Biochemist: The target is the YbaB/EbfC DNA-binding family protein from Tomitella.

Target sequence: MADQGMTVESGDGMAAAVESAWTQVERLRGCAEQMRAAVGTGSSADGSVEAEVDGLGMPAALRLHEEVRALRGPELGARVVEAFAAASHDLARRHRAVQVELGLA

Starting binder: MKIKKEEAFAEGILIKGDRMLLAFRDSKDDLWALYFKNGELIAVAEIKLKKKNKDDPDKSIELTFDTEDVSDEDKEEIAEDVREFLKKELE

The two are predicted to dock like this:
Amino acid sequence: MADQGMTVESGDGMAAAVESAWTQVERLRGCAEQMRAAVGTGSSADGSVEAEVDGLGMPAALRLHEEVRALRGPELGARVVEAFAAASHDLARRHRAVQVELGLA
Amino acid sequence: MKIKKEEAFAEGILIKGDRMLLAFRDSKDDLWALYFKNGELIAVAEIKLKKKNKDDPDKSIELTFDTEDVSDEDKEEIAEDVREFLKKELE
């Protein structure tokens, strides 16, 4: 009497639980891959410096507008920091968007 | 188009892991080195080319650091990277 429900239901329930866990692992892996592929972009407030960071937040590109030639080194340095900060902020926004799209946030 | 095509059109960029050196020539034709670690500006130095040091090209530059509190270790790293960058440009 009790054998029918426990044996079949337990075996099927365990297999379904394992498959569900594997599916969630694959979703998390896909999220991580999309986040790593994302690129954050930003500019200094005056637009003279543009920067990009990769999905790990590391510098990936730097573009200097001709106007930077009027700057001394310390001023250019401040603009570069400003641009990379903006790029990092943009990356964080894109990472959140990926998490939301995949139902993880 | 706000920027010329070249990413480091000023003079060049050297990236080594978490470090980045930007060489830049300003409107007065002065040459600068900007040094970053983990996206943070650590040092600013003016690069002065010593005139005609044909006997020892490695001593053809002098760095004048505009940034205070740069460690001696960082100063040596920066000088090494600047020499490497300029050696490529001189050849």

Structural biologist: All the structures and binding effects we discuss are computed, not measured.

Biochemist: How does K2Q+D26E in the binder affect the bound state?

Structural biologist: It is predicted to be greatly destabilised, with no reliable placement on the target. In the parent sequence, K2 makes no steady contact, while D26, on the third strand, forms a salt bridge with target R72. That makes D26E the likelier culprit, though the pair doesn't separate the two.

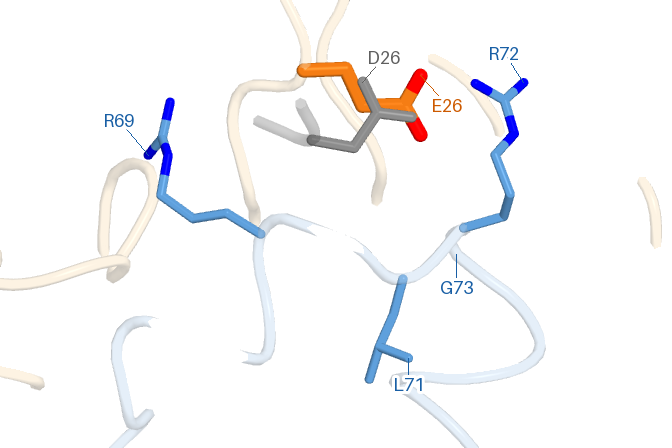
Binder D26E, laid onto the parent's pose near target R69, L71 and R72, with the old side chain gray, the new one orange and target residues blue. These views use one predicted model apiece and draw its polar contacts as dashes; some don't hold up in repeat predictions, and the text doesn't count them.

Biochemist: How does I3R+L22W compare with the parent sequence?

Structural biologist: It is predicted to bind worse, and its pose is uncertain. Binder I3 has no steady contact, but L22 rests against target L62 and L64. Tryptophan may be too bulky there, although the new arginine could also contribute.

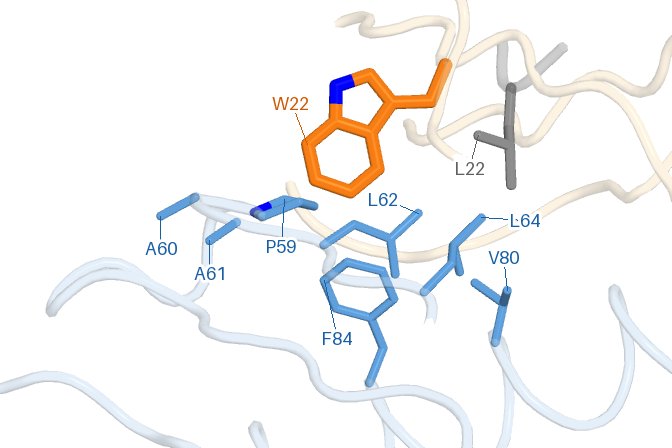
Binder L22W near target L62, L64 and V80.

Biochemist: What is the impact of K2S on binding?

Structural biologist: Negligible, according to the prediction. Neither lysine nor serine at this first-strand position holds on to the target. Elsewhere, binder D26 adds packing against target R72, and binder F9 loses target L64. We keep the parent sequence.

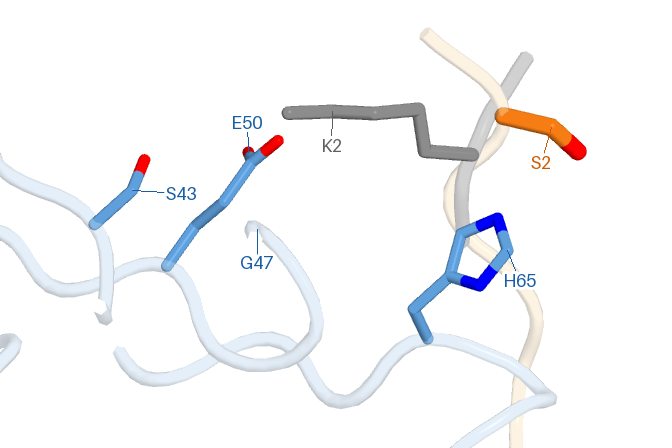
Binder K2S with target S43, E50 and H65.

Biochemist: Tighter or looser after F24M+D26S+K28H?

Structural biologist: Much looser in the prediction, with no dependable pose. The mutant removes a possible repulsion between binder K28 and target R72, but also the D26 salt bridge and the F24 ring, which sits against target V68, R69 and L76. The blame can't be apportioned yet.

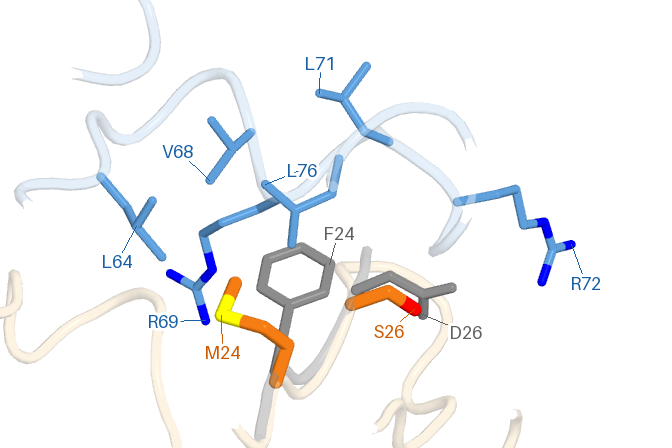
Binder F24M and D26S near target V68, R69, R72 and L76.

Biochemist: And F24M alone: gain, loss, or wash?

Structural biologist: A large predicted loss, and again no clear pose, so this mutation could account for the triple mutant's result by itself. Methionine is hydrophobic too, but I infer that the target surface around V68 and L76 favors a broad, rigid ring over a flexible chain.

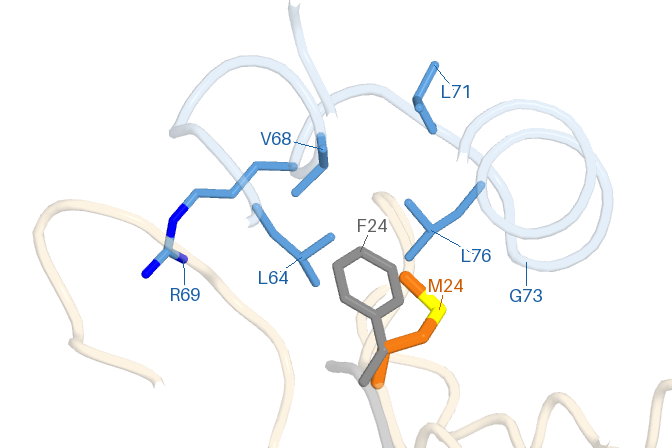
Binder F24M among target V68, R69 and L76.

Biochemist: Suppose we introduce I3D+F24L+F36W. What happens?

Structural biologist: Binding is expected to weaken greatly, and the binder finds no convincing position. Losing the ring at 24 fits the previous result. However, the mutant also enlarges binder F36, which touches target V80, and puts a charge on the first strand, so leucine isn't tested on its own.

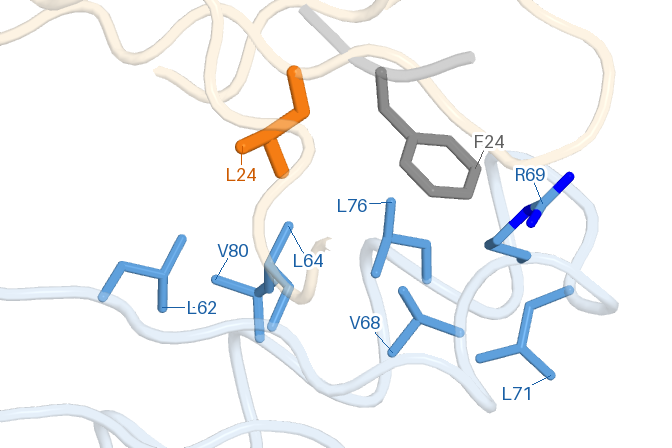
Binder F24L near target L64, V68 and L76.

Biochemist: What does D26P do to the bound state?

Structural biologist: Its predicted stability is about the same, though the pose shifts. Proline leans on target R69 instead of pairing with R72. Binder S27 loses its backbone-to-backbone hydrogen bond with target R69, and F9 leaves target L64, while binder K28 escapes the like charge of R72. Evidently this salt bridge is dispensable. The parent sequence stays.

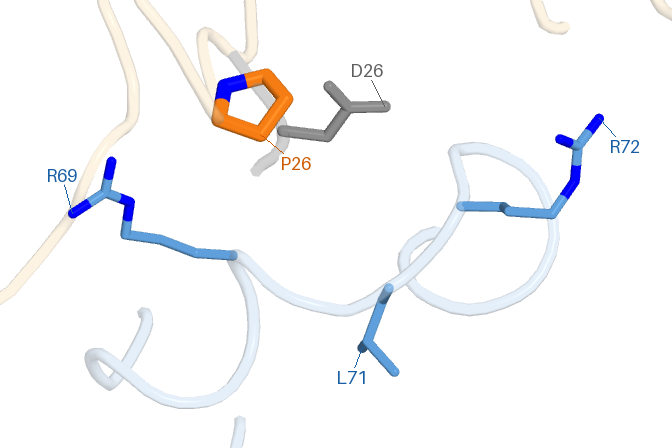
Binder D26P beside target R69, L71 and R72.

Biochemist: How does D26E alone compare with the parent sequence?

Structural biologist: It is predicted to bind far worse, without a trustworthy pose, which is enough to explain the first mutant. Glutamate keeps the charge and adds just one methylene. Since proline is tolerated, geometry seems to matter more here than an acid facing target R72.

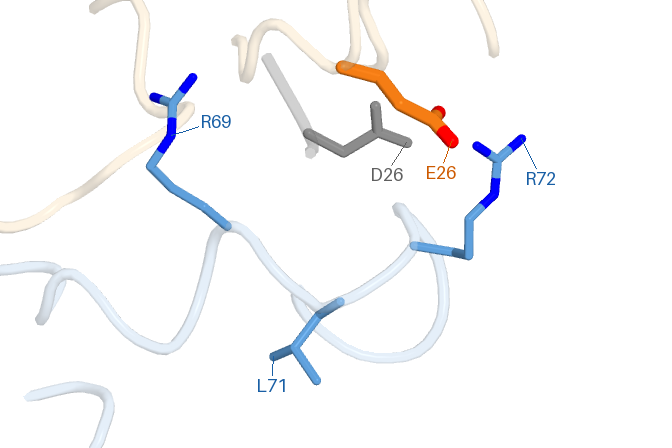
Binder D26E, laid onto the parent's pose, beside target R69, L71 and R72.

Biochemist: How would you describe the impact of D26T?

Structural biologist: Strongly negative, as modelled, and no defined complex emerges. Position 26 ends a strand just before a loop. Aspartate and proline both suit turns, whereas beta-branched threonine prefers an extended backbone, so local conformation may be the issue.

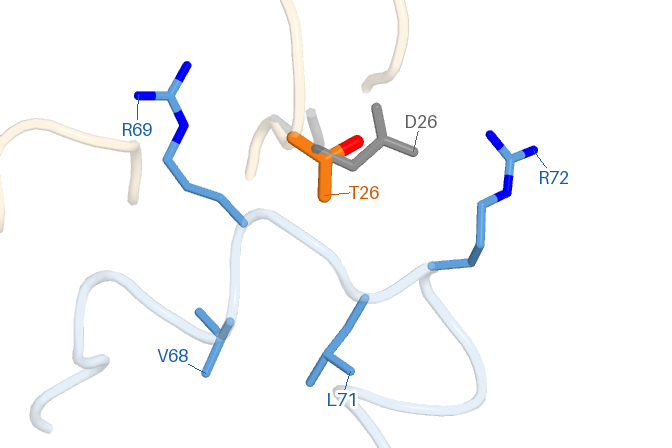
Binder D26T near target V68, R69, L71 and R72.

Biochemist: Tighter or looser with D26N?

Structural biologist: Much tighter, by prediction, and it becomes the parent sequence. Asparagine gives up the salt bridge and hydrogen-bonds to the backbone of target L71. Target R72 now pairs with binder D66 instead of D30 and is no longer close to binder K28, while binder F9 gains target V68. Asparagine probably works because it keeps aspartate's size and taste for turns while adding a hydrogen-bond donor.

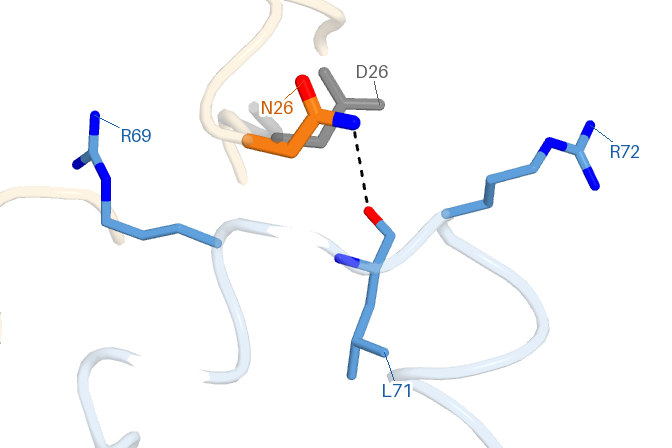
Binder D26N beside target R69, L71 and R72.

Biochemist: Quick check on E6W+F9K+D66I: gain, loss, or wash?

Structural biologist: A heavy computed loss, leaving the pose unresolved. All three binder loop residues have partners in the parent sequence. E6 forms a salt bridge with target R63, D66 another with R72, and F9 lies against target L64, E66, V68 and R69. Any of these losses could matter.

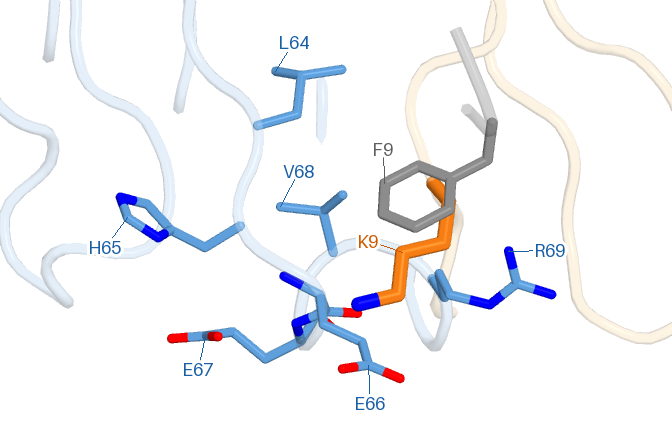
Binder F9K, laid onto the parent's pose, near target L64, E66, V68 and R69.

Biochemist: What would happen with I13F+F24Y?

Structural biologist: Binding is expected to weaken. Tyrosine keeps the packing on target V68 and L76 and adds hydrogen bonds to the backbone of V68 and R69. But binder F13 lacks isoleucine's contact with target L62, binder I3 loses target A60, and F9 loses V68. The new hydrogen bonds don't secure a net gain, though neither mutation can be singled out.

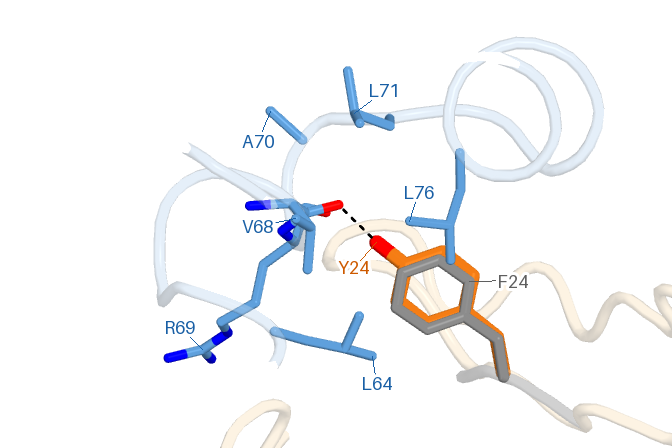
Binder F24Y near target V68, R69 and L76.

Biochemist: How does the bound state respond to L41Y?

Structural biologist: It is destabilised in the prediction. On the binder's fifth strand, tyrosine retains leucine's contact with target G77 and reaches V81. Binder L34 and D66 gain contacts too, but E6 loses its salt bridge to target R63, F9 loses V68 and I13 loses L62. The larger ring may nudge the binder away from that side of the site.

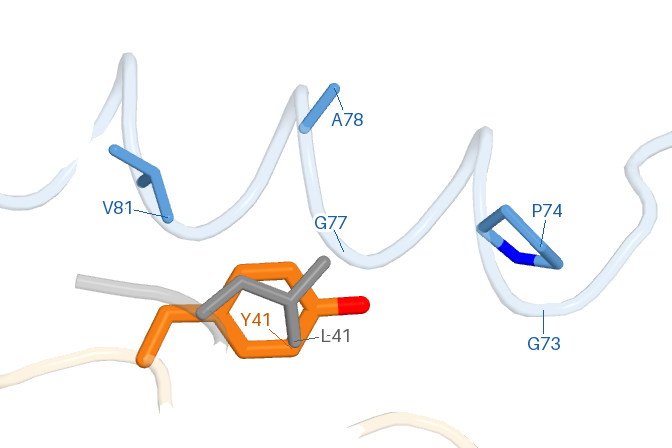
Binder L41Y near target G77 and V81.

Biochemist: How does K4R+N26V compare with the parent sequence?

Structural biologist: It is predicted to bind far worse, with no settled pose. Binder K4 touches target A61, and arginine at least preserves its charge. Valine cannot make the side-chain hydrogen bond to target L71 and is beta-branched like threonine, so I suspect N26V, without proof.

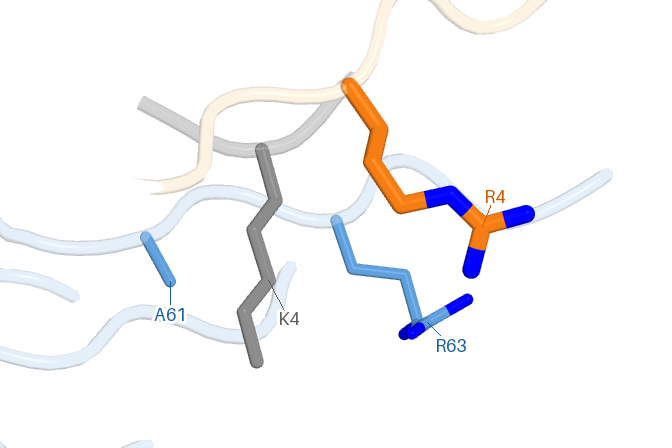
Binder K4R near target A61 and R63.

Biochemist: What is the impact of E7G?

Structural biologist: Most likely negligible, going by the model. This binder loop position only grazes target L64, as either glutamate or glycine, so the side chain seems to add little. The parent sequence is unchanged.

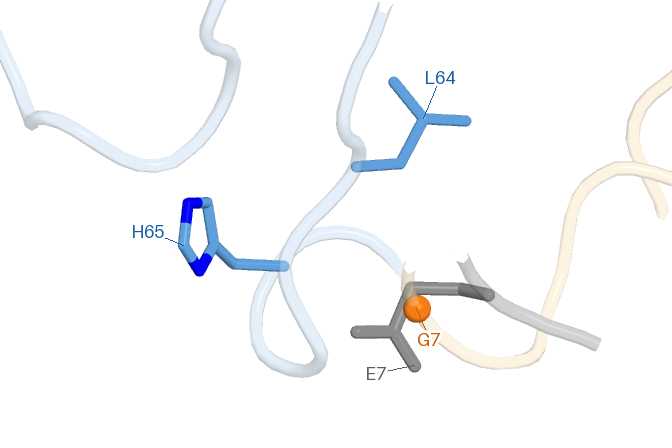
Binder E7G near target L64 and H65.

Biochemist: Tighter or looser after D66N?

Structural biologist: Predicted to be far looser. Binder D66 loses its salt bridge to target R72, asparagine finds no lasting replacement, and binder I3 slips off target A60. The same substitution helps at 26, where a backbone hydrogen bond is available. Here the charge itself appears to count.

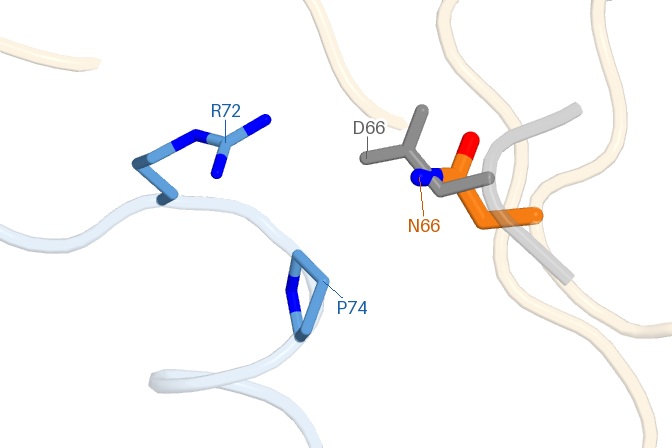
Binder D66N near target R72 and P74.

Biochemist: Gain, loss, or wash for K4I+S27E?

Structural biologist: A predicted gain, and both go into the parent sequence. Binder E27 keeps the backbone-to-backbone bond and packing with target R69, drops serine's additional hydrogen bond, and reaches target A70. Binder I4 loses lysine's contact with target A61, while I3, F9 and L22 each lose a contact too. These changes don't readily explain the improvement, and neither mutation can take sole credit.

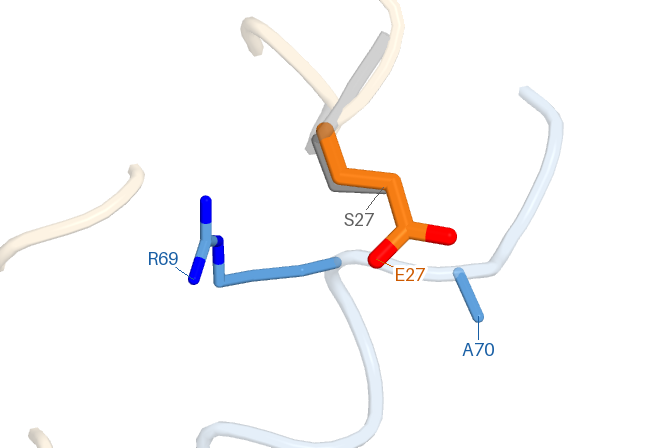
Binder S27E beside target R69 and A70.

Biochemist: Suppose we add E7G+I13K+G39M. What then?

Structural biologist: Binding is expected to improve, and all three are carried forward. Binder G39 hardly reaches target V81, whereas methionine extends from that loop onto target P59 and F84. Binder L14 also gains P59, and F9 gains target L64 and V68, although L22 loses L76. Binder K13 gives up the contact with target L62, and G7 has no steady partner. With E7G neutral earlier, methionine covering a hydrophobic patch is the plausible cause, but it isn't isolated.

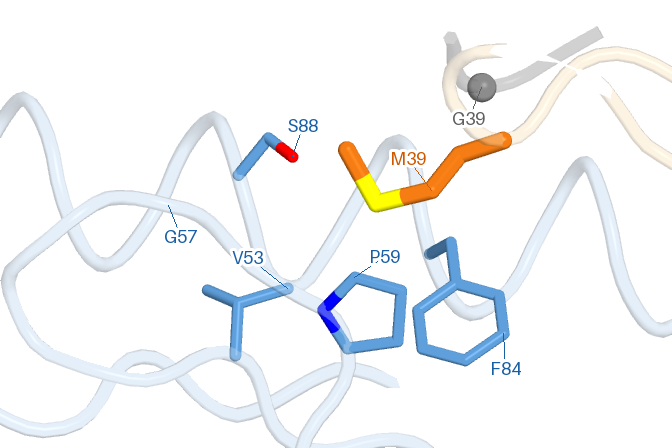
Binder G39M near target P59 and F84.

Biochemist: What does K5Q+F9M do to the bound state?

Structural biologist: It is essentially unaltered in the prediction, so we keep the parent sequence. Binder position 5 only brushes target L64 either way, and M9 touches target L64, V68 and R69 just as phenylalanine does. Binder M1 gains target L62, while F24 loses R69. Position 9 seems to accept a flexible hydrophobic chain more readily than 24.

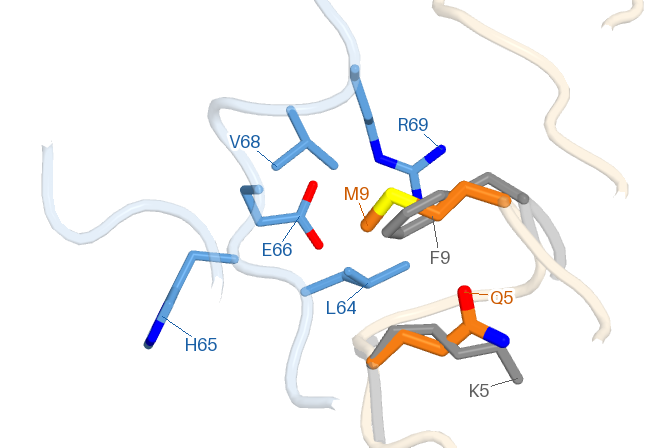
Binder F9M and K5Q near target L64, V68 and R69.

Biochemist: Which design is best overall?

Structural biologist: The one carrying K4I+E7G+I13K+D26N+S27E+G39M. It is predicted to bind far better than the starting binder, with a confidently modelled interface.

Final binder: MKIIKEGAFAEGKLIKGDRMLLAFRNEKDDLWALYFKNMELIAVAEIKLKKKNKDDPDKSIELTFDTEDVSDEDKEEIAEDVREFLKKELE

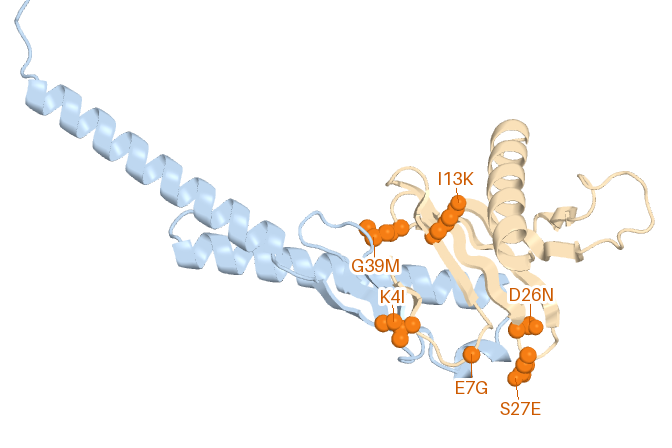
The final complex, with the target pale blue, the binder pale orange and side chains that differ from the start as orange spheres.

Biochemist: So what does this target want from a binder?

Structural biologist: The predictions favor broad hydrophobic coverage with a few precise polar contacts. Binder F24 sits on target V68, R69 and L76, while W32, L34, F36, L41 and V44 cover the target's helical face from G73 to V81. Binder M20 and M39 meet target F84, with M39 also reaching P59. In the final model, binder K2 and I4 make backbone hydrogen bonds along the target strand at A60, L62 and L64, and E27 makes one with R69.

The favored side chains are phenylalanine at binder position 24, asparagine at 26 for the backbone of target L71, and a sizeable hydrophobic residue at 9. Aspartate is favored at 66, where it pairs with target R72 in the D26N mutant, although that bridge isn't evident in the final model. Methionine at 39 and glutamate at 27 look useful, but only appear in combinations.

The predictions argue against methionine at 24, glutamate or threonine at 26, tyrosine at 41 and asparagine at 66, and less certainly against tryptophan at 22 or valine at 26. Keeping a charge or adding a local contact is no guarantee of better predicted binding if the rest of the interface is disturbed.